The target was a bacterial pyridoxamine 5'-phosphate oxidase family protein.

Target sequence: MATPQLGPAYWTMDATPEESMVAWSAFADAAPDLASRGRALFERTGSGEALLASVREDLPPRIHPINVGIVDGKLVAFLIVGSGKVADLAADGRYALHAHQDPAVPHEFQVRGRAHEVHDRTLRTEAATAWPFEVDDGYRLFEFGVEHAIFGERGSADDWPPVYTSWKAS

Starting minibinder sequence: NKEDFIIMVKHMVREFGRAAERTDDEKKKKQFLAAKVEAEKLLEKMKKATTPEEIEKVLRELKALVDKTFGPYNPHLNLDL

Predicted structure:
Amino acid sequence: MATPQLGPAYWTMDATPEESMVAWSAFADAAPDLASRGRALFERTGSGEALLASVREDLPPRIHPINVGIVDGKLVAFLIVGSGKVADLAADGRYALHAHQDPAVPHEFQVRGRAHEVHDRTLRTEAATAWPFEVDDGYRLFEFGVEHAIFGERGSADDWPPVYTSWKAS
Amino acid sequence: NKEDFIIMVKHMVREFGRAAERTDDEKKKKQFLAAKVEAEKLLEKMKKATTPEEIEKVLRELKALVDKTFGPYNPHLNLDL
């Protein structure tokens, strides 16, 4: 019988999501320049447009544009109830986010880690108030824990290769 | 599950209505109101659906309606089905 070296090993590194999650603010405290530059890229278009990659064990990854925001020090998004990306994050939680790039000044910013649904009504109300569109019960709110962040400095379309800076939560 | 899908269709009915209220383009307003009517029909079909095949058919029709109306990659209205 296969001793579950895969099973136990997979669980031993994991605190509960809330105990192991690195909020955006904790990332920003640890790497303030990287976080400031990354936030500027998320906010570049005015509505927090980003690409979300999500996964579920037996399926190819999905990639879709979403809106993100930083609210009360947390990187969050409202996602439509019943959508494939919600199903992925609810079942698995692993994600990557890439900021929308300006082709003329094509700096890169991405974060990855685990996302978890927010059930805190105070945070939900605060986020909804700040959101660029009307939010109702058709949305579930997710927070994105920051486990790894990468900024690629590329000040013009001809600037190659990018100069990369990264940060890792542990 | 089916309850989440009912919520999703209800949400899209509201979004089509909101889109109609926000635009001052008469052609777009008519398109959004027509889409709202279609979404209301899909809501009733979803409520009555009892098999996975029936549910999938409604979801496919809703996705087509949303994609036609808002495009397949609208950041806040993408159904991602």

All structures and binding outcomes described here were predicted by computation, and none was measured.

## Mutant 1: H76Y

The H76Y mutation altered a binder loop, where His76 lay against the target's Phe133 and formed a backbone hydrogen bond with its Tyr139. Computed binding went down, and the starting sequence remained the working design. The mutant could not be placed reliably on the target, so its contacts were unknown. The larger tyrosine may have been hard to accommodate in the space that histidine occupied.

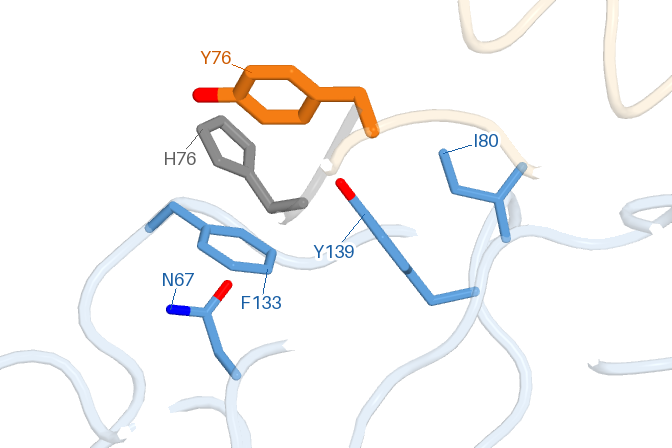
H76Y laid onto the earlier design's pose, with the old side chain in gray, the new one in orange and target residues Asn67, Ile80, Phe133 and Tyr139 in blue. Throughout, dashed lines are the polar contacts of just the one model drawn; the text follows the consensus of the predictions, so the two can differ.

## Mutant 2: R18F/Y73H

R18F/Y73H combined two binder mutations. Arg18, in the first helix, formed salt bridges with the target's Glu134 and Asp136, while Tyr73, in the loop, rested on the target's Pro65. The mutant ranked worse and was discarded. Its binding pose was uncertain. Phenylalanine cannot pair with acidic side chains, which offered a plausible explanation, but the smaller ring at position 73 could also have contributed.

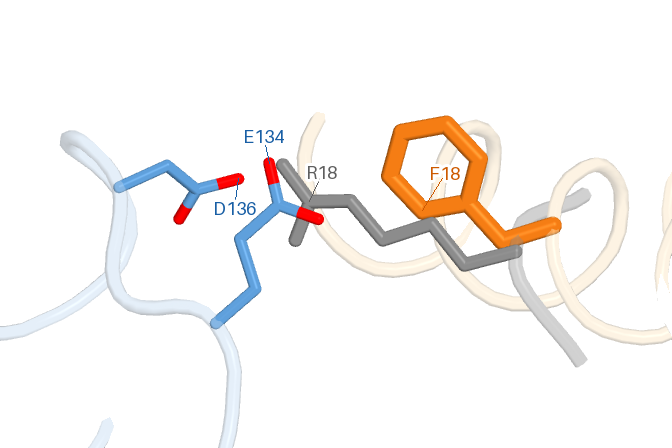
R18F with target residues Glu134 and Asp136.

## Mutant 3: R14Y

Arg14, also in the binder's first helix, made salt bridges to the target's Asp136 and Asp137, and R14Y exchanged it for a neutral aromatic residue. Predicted affinity decreased, so the arginine was kept. No dependable model of the complex emerged. Two adjacent carboxylates were probably better served by a flexible, positively charged side chain than by a phenol ring.

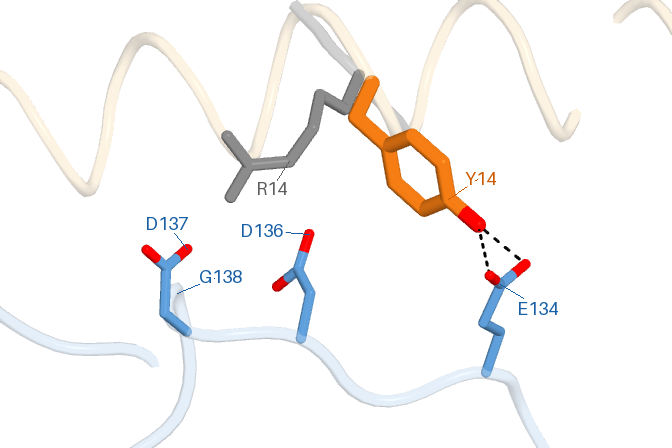
R14Y with target residues Glu134, Asp136, Asp137 and Gly138.

## Mutant 4: E15Q

E15Q neutralized Glu15 of the binder's first helix, whose negative charge sat near that of the target's Asp136. The ranking was essentially unchanged, and the mutation was not adopted. Gln15 only grazed Asp136. Elsewhere, the binder's Asp80 gained a hydrogen bond to the backbone of target Gly84 and lost its salt bridge with target Arg62. Relieving a repulsion can help, but this one may have been weak, perhaps because the binder's nearby arginines already offset it.

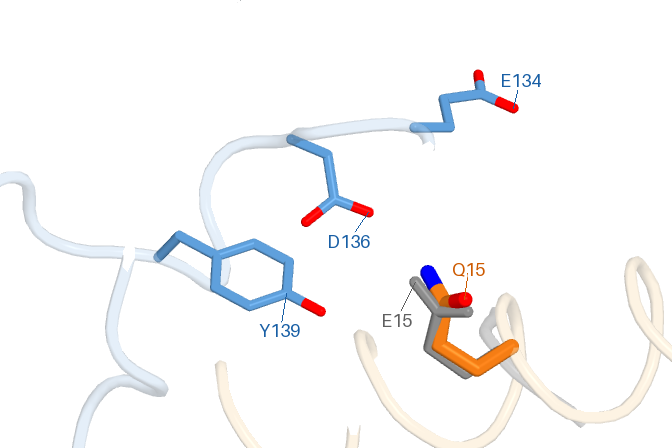
E15Q with target residues Glu134, Asp136 and Tyr139.

## Mutant 5: L77Y

The L77Y mutation replaced a binder loop residue that made only marginal contact with the target's Ile80 and Tyr139. Computed binding went up, and this mutant became the working design.

Tyr77 itself merely brushed Ile80. However, the binder's Asp4 gained a salt bridge with target Arg140, and its Asp80 traded the salt bridge with target Arg62 for a backbone hydrogen bond to that residue, while adding a hydrogen bond to the backbone of target Gly84. The benefit thus appeared indirect, possibly arising from a change in how the loop and helix were seated.

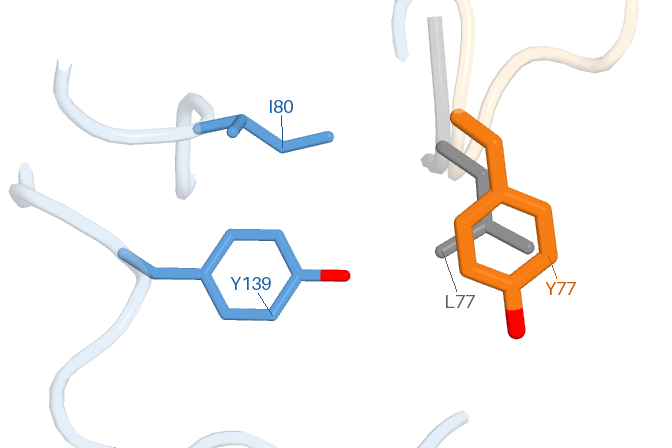
L77Y with target residues Ile80 and Tyr139.

## Mutant 6: H11R/R18K

Both mutations in H11R/R18K lay in the binder's first helix. His11 hydrogen-bonded to the target's Asp136 and packed against its Gly138 and Tyr139, and Arg18 paired with its Glu134 and Asp136. Predicted affinity decreased sharply, and neither mutation was retained.

The mutant had no well-defined pose, although it brought more positive charge to an acidic patch. Shape may have mattered as much as charge: arginine lacks the compact ring of histidine, and lysine spans two carboxylates less readily than arginine. The effects of the two mutations could not be separated.

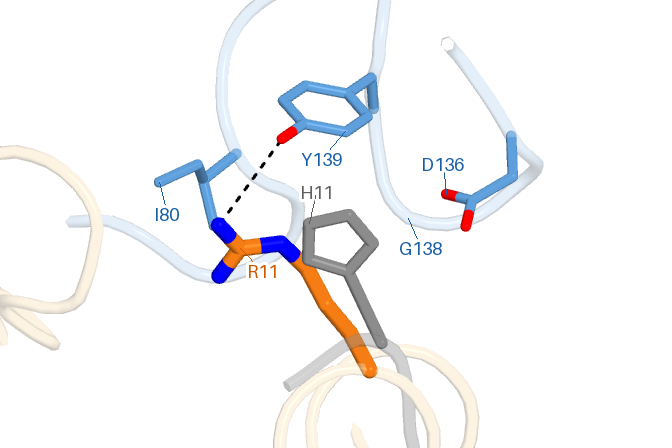
H11R with target residues Ile80, Asp136, Gly138 and Tyr139.

## Mutant 7: D4L/D80S

D4L/D80S replaced an aspartate near each end of the binder. Asp4 contacted the target's Val81 and formed the salt bridge with its Arg140. Asp80 made a salt bridge to target Lys85 and hydrogen bonds to target Arg62, His64, Gly84 and Lys85, several of them through backbone atoms. This mutant ranked far worse and was set aside. Its position on the target could not be established. Losing two carboxylates that faced basic residues was the likely cause, though the share of each was unknown.

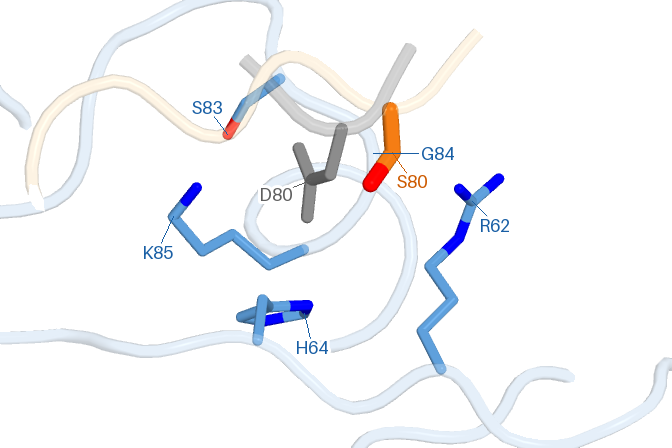
D80S laid onto the earlier design's pose, with target residues Arg62, His64, Ser83, Gly84 and Lys85.

## Mutant 8: P75I

In the working design, Pro75 of the binder loop touched only the target's Pro65, and P75I substituted a branched hydrophobic side chain. Predicted affinity increased, and the mutation was carried forward alongside L77Y. Ile75 lay across target residues Glu49, Pro65, Ile66 and Asn67, and the binder's neighbouring His76 gained a hydrogen bond to Asn67. Broader coverage of this strand surface probably accounted for the gain.

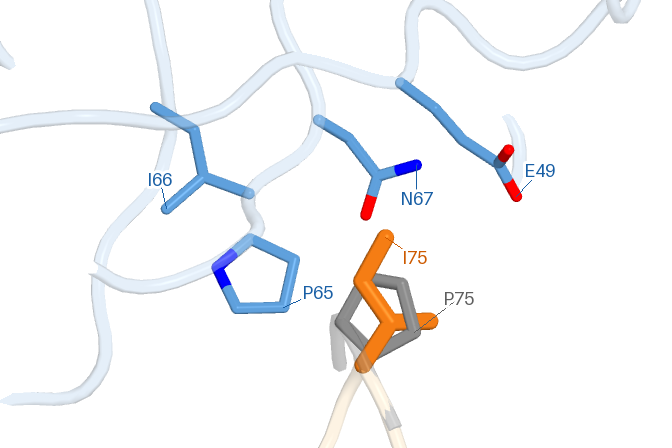
P75I with target residues Glu49, Pro65, Ile66 and Asn67.

## Mutant 9: R22K

R22K kept the positive charge of Arg22, a residue of the binder's first helix that formed a salt bridge with the target's Glu134. Computed binding went down steeply, leaving the working design as it was. The modelled pose was too uncertain to interpret. The shorter lysine may have reached Glu134 less well in this design, although that would be a modest cause for so large an effect.

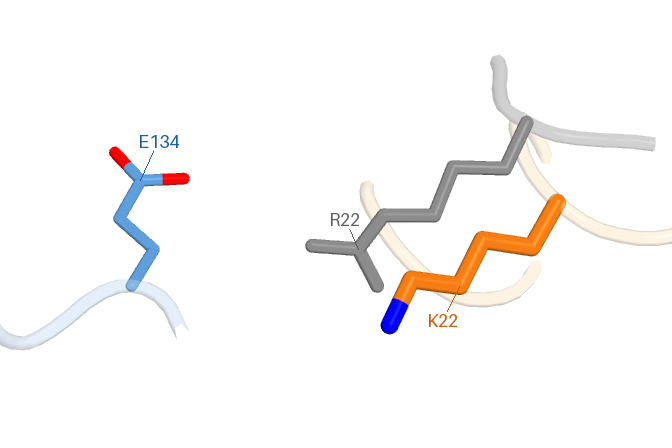
R22K with target residue Glu134.

## Mutant 10: Y73F

Y73F removed the hydroxyl from the binder's Tyr73, which by this stage had no persistent contact with the target. The mutant ranked far worse and was rejected. Phe73 also stayed clear of the target, so its contacts did not explain the result. The hydroxyl may have helped to hold the binder's own loop in shape.

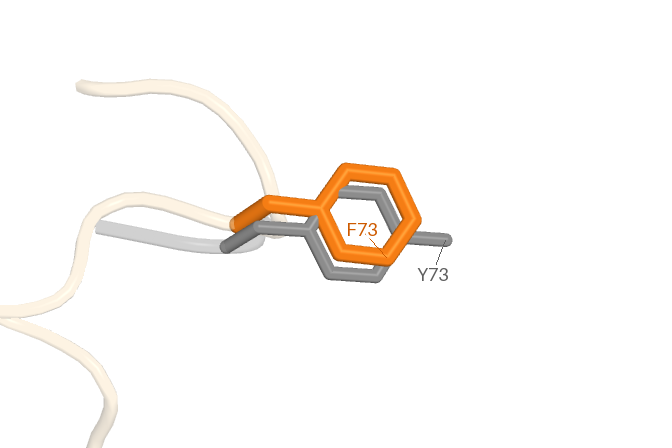
Y73F, with the old binder laid onto the new pose and no target residue near enough to be drawn.

## Mutant 11: E21K/Y73F

E21K/Y73F paired the same hydroxyl removal with a charge reversal at Glu21 in the binder's first helix. Neither original residue touched the target consistently. Predicted affinity decreased markedly, and both mutations were dropped. No reliable pose was obtained. Because Y73F alone had produced a large loss in the same background, the result showed only that E21K did not rescue it.

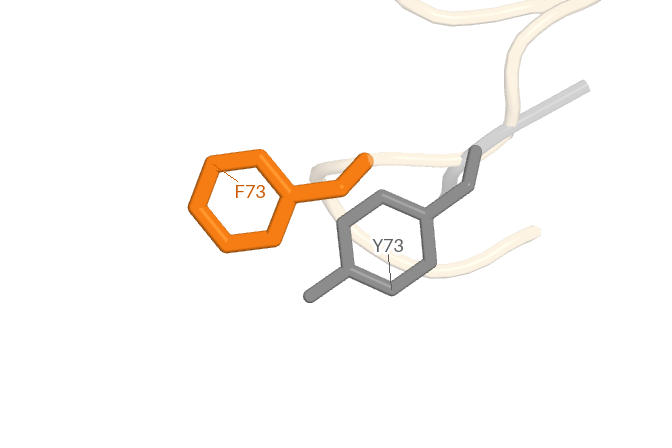
Y73F in the double mutant, with no target residue near enough to be drawn.

## Mutant 12: N74S/I75P

N74S/I75P shortened the binder's Asn74, which had no lasting target contact, and restored proline in place of Ile75, which covered the target's Glu49, Pro65, Ile66 and Asn67. The mutant ranked better and became the working design.

Ser74 made no stable contact either. Pro75 now packed against Glu49, Pro65 and Ile66, while the hydrogen bond from binder His76 to target Asn67 disappeared. This sequence differed from mutant 5 only by N74S, yet it outranked a design that had itself surpassed mutant 5. Serine therefore seemed to help, perhaps by letting the loop present proline to more of the strand surface.

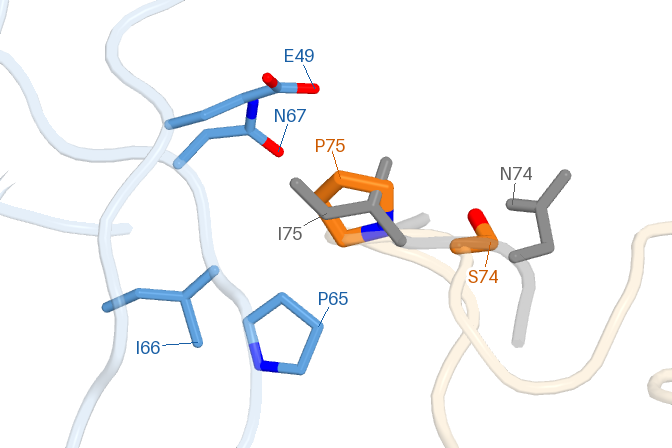
N74S/I75P with target residues Glu49, Pro65, Ile66 and Asn67.

## Mutant 13: R22K/T69N

R22K/T69N revisited position 22 and added a mutation in the binder's third helix. In the current working design, neither Arg22 nor Thr69 maintained contact with the target. Computed binding went up, and both mutations were kept.

Lys22 and Asn69 likewise remained off the interface, so contacts gave no explanation, and neither mutation could be credited alone. The contrast with mutant 9 suggested that context mattered: lysine may have become acceptable once Arg22 was no longer paired with the target's Glu134.

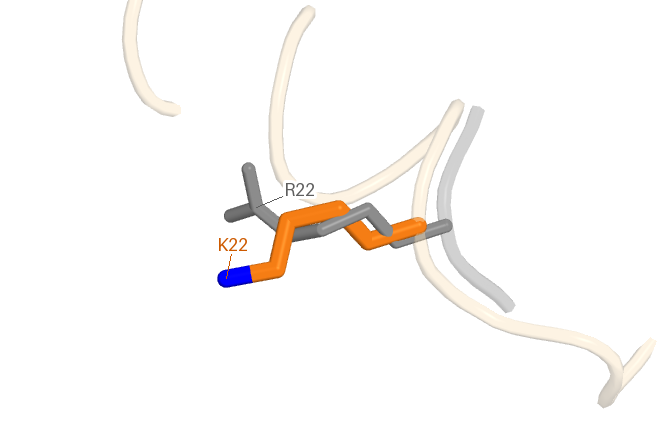
R22K in the double mutant, with no target residue near enough to be drawn.

## Mutant 14: Y73F

Y73F was applied to the updated working design, in which the binder's Tyr73 lightly touched the target's Pro65. Predicted affinity decreased greatly, and tyrosine was retained. Phe73 made the same faint contact, but the binder's Asp80 lost its backbone-mediated hydrogen bonds with target Arg62 and Gly84 and regained the Arg62 salt bridge. A similar shift, in reverse, had accompanied L77Y. This was consistent with the hydroxyl influencing the whole loop, though it did not establish the mechanism.

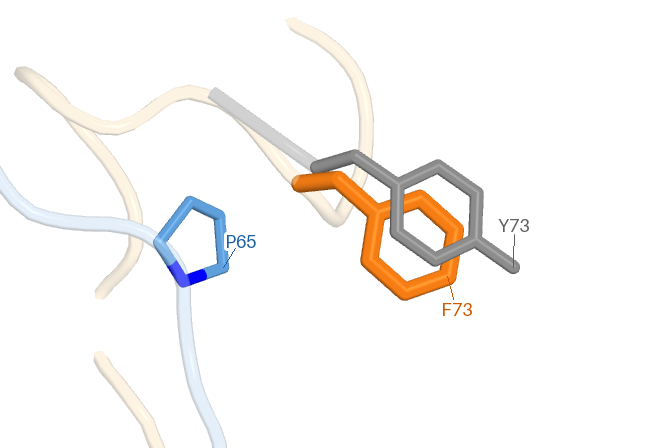
Y73F with target residue Pro65.

## Mutant 15: L79W

L79W introduced a much larger side chain at the binder's Leu79, a loop residue that packed against the target's Ile80. The mutant ranked far worse and was not taken forward. Its complex could not be modelled with confidence. The indole ring was probably too bulky for this site, and crowding here could have displaced the binder's adjacent Asp80.

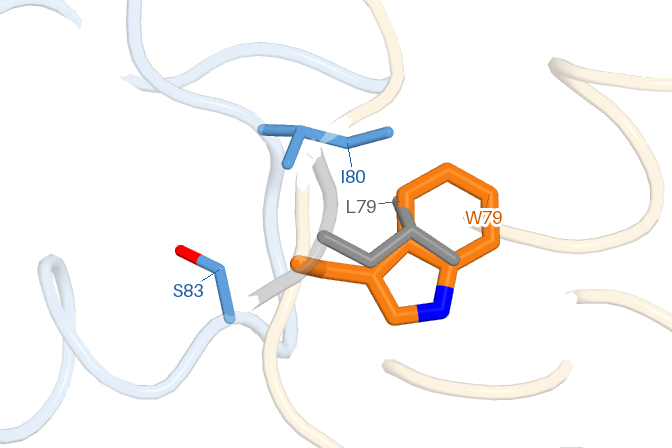
L79W with target residues Ile80 and Ser83.

## The resulting design and the target's preferences

The best design overall was mutant 13, which differed from the start by R22K/T69N/N74S/L77Y. It ranked far better than the starting design, and its interface was predicted with confidence.

Final sequence: NKEDFIIMVKHMVREFGRAAEKTDDEKKKKQFLAAKVEAEKLLEKMKKATTPEEIEKVLRELKALVDKNFGPYSPHYNLDL

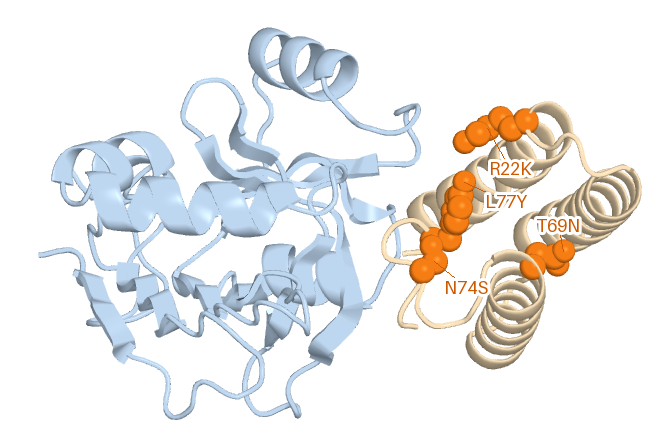
The whole final complex, with the target in pale blue, the binder in pale orange and the side chains that differ from the start as orange spheres.

Two parts of the binder carried the modelled interface. In the first helix, Asp4, Phe5, Ile7 and Met8 covered the target segment from Ile80 to Ser83, with Asp4 also pairing with target Arg140. Further along, the predictions favored His11 against target Asp136, Gly138 and Tyr139, and arginines at binder positions 14 and 18 facing the acidic Glu134, Asp136 and Asp137. The evidence for positions 4, 11 and 18 came only from double mutants, and positions 5, 7 and 8 were never varied.

In the binder's C-terminal loop, the predictions favored proline or isoleucine at position 75 over target Pro65 and Ile66, histidine at 76 against target Phe133 and Tyr139, and leucine at 79 on target Ile80. Aspartate at 80 suited the target's Arg62, His64 and Lys85, although it too was changed only in a double mutant. Tyr73, Ser74 and Tyr77 of the binder were preferred despite little or no direct contact, probably because they shaped this loop. The predictions argued against larger aromatic residues at positions 76 and 79, against removing the charges that complemented the target, and against losing the hydroxyl of Tyr73.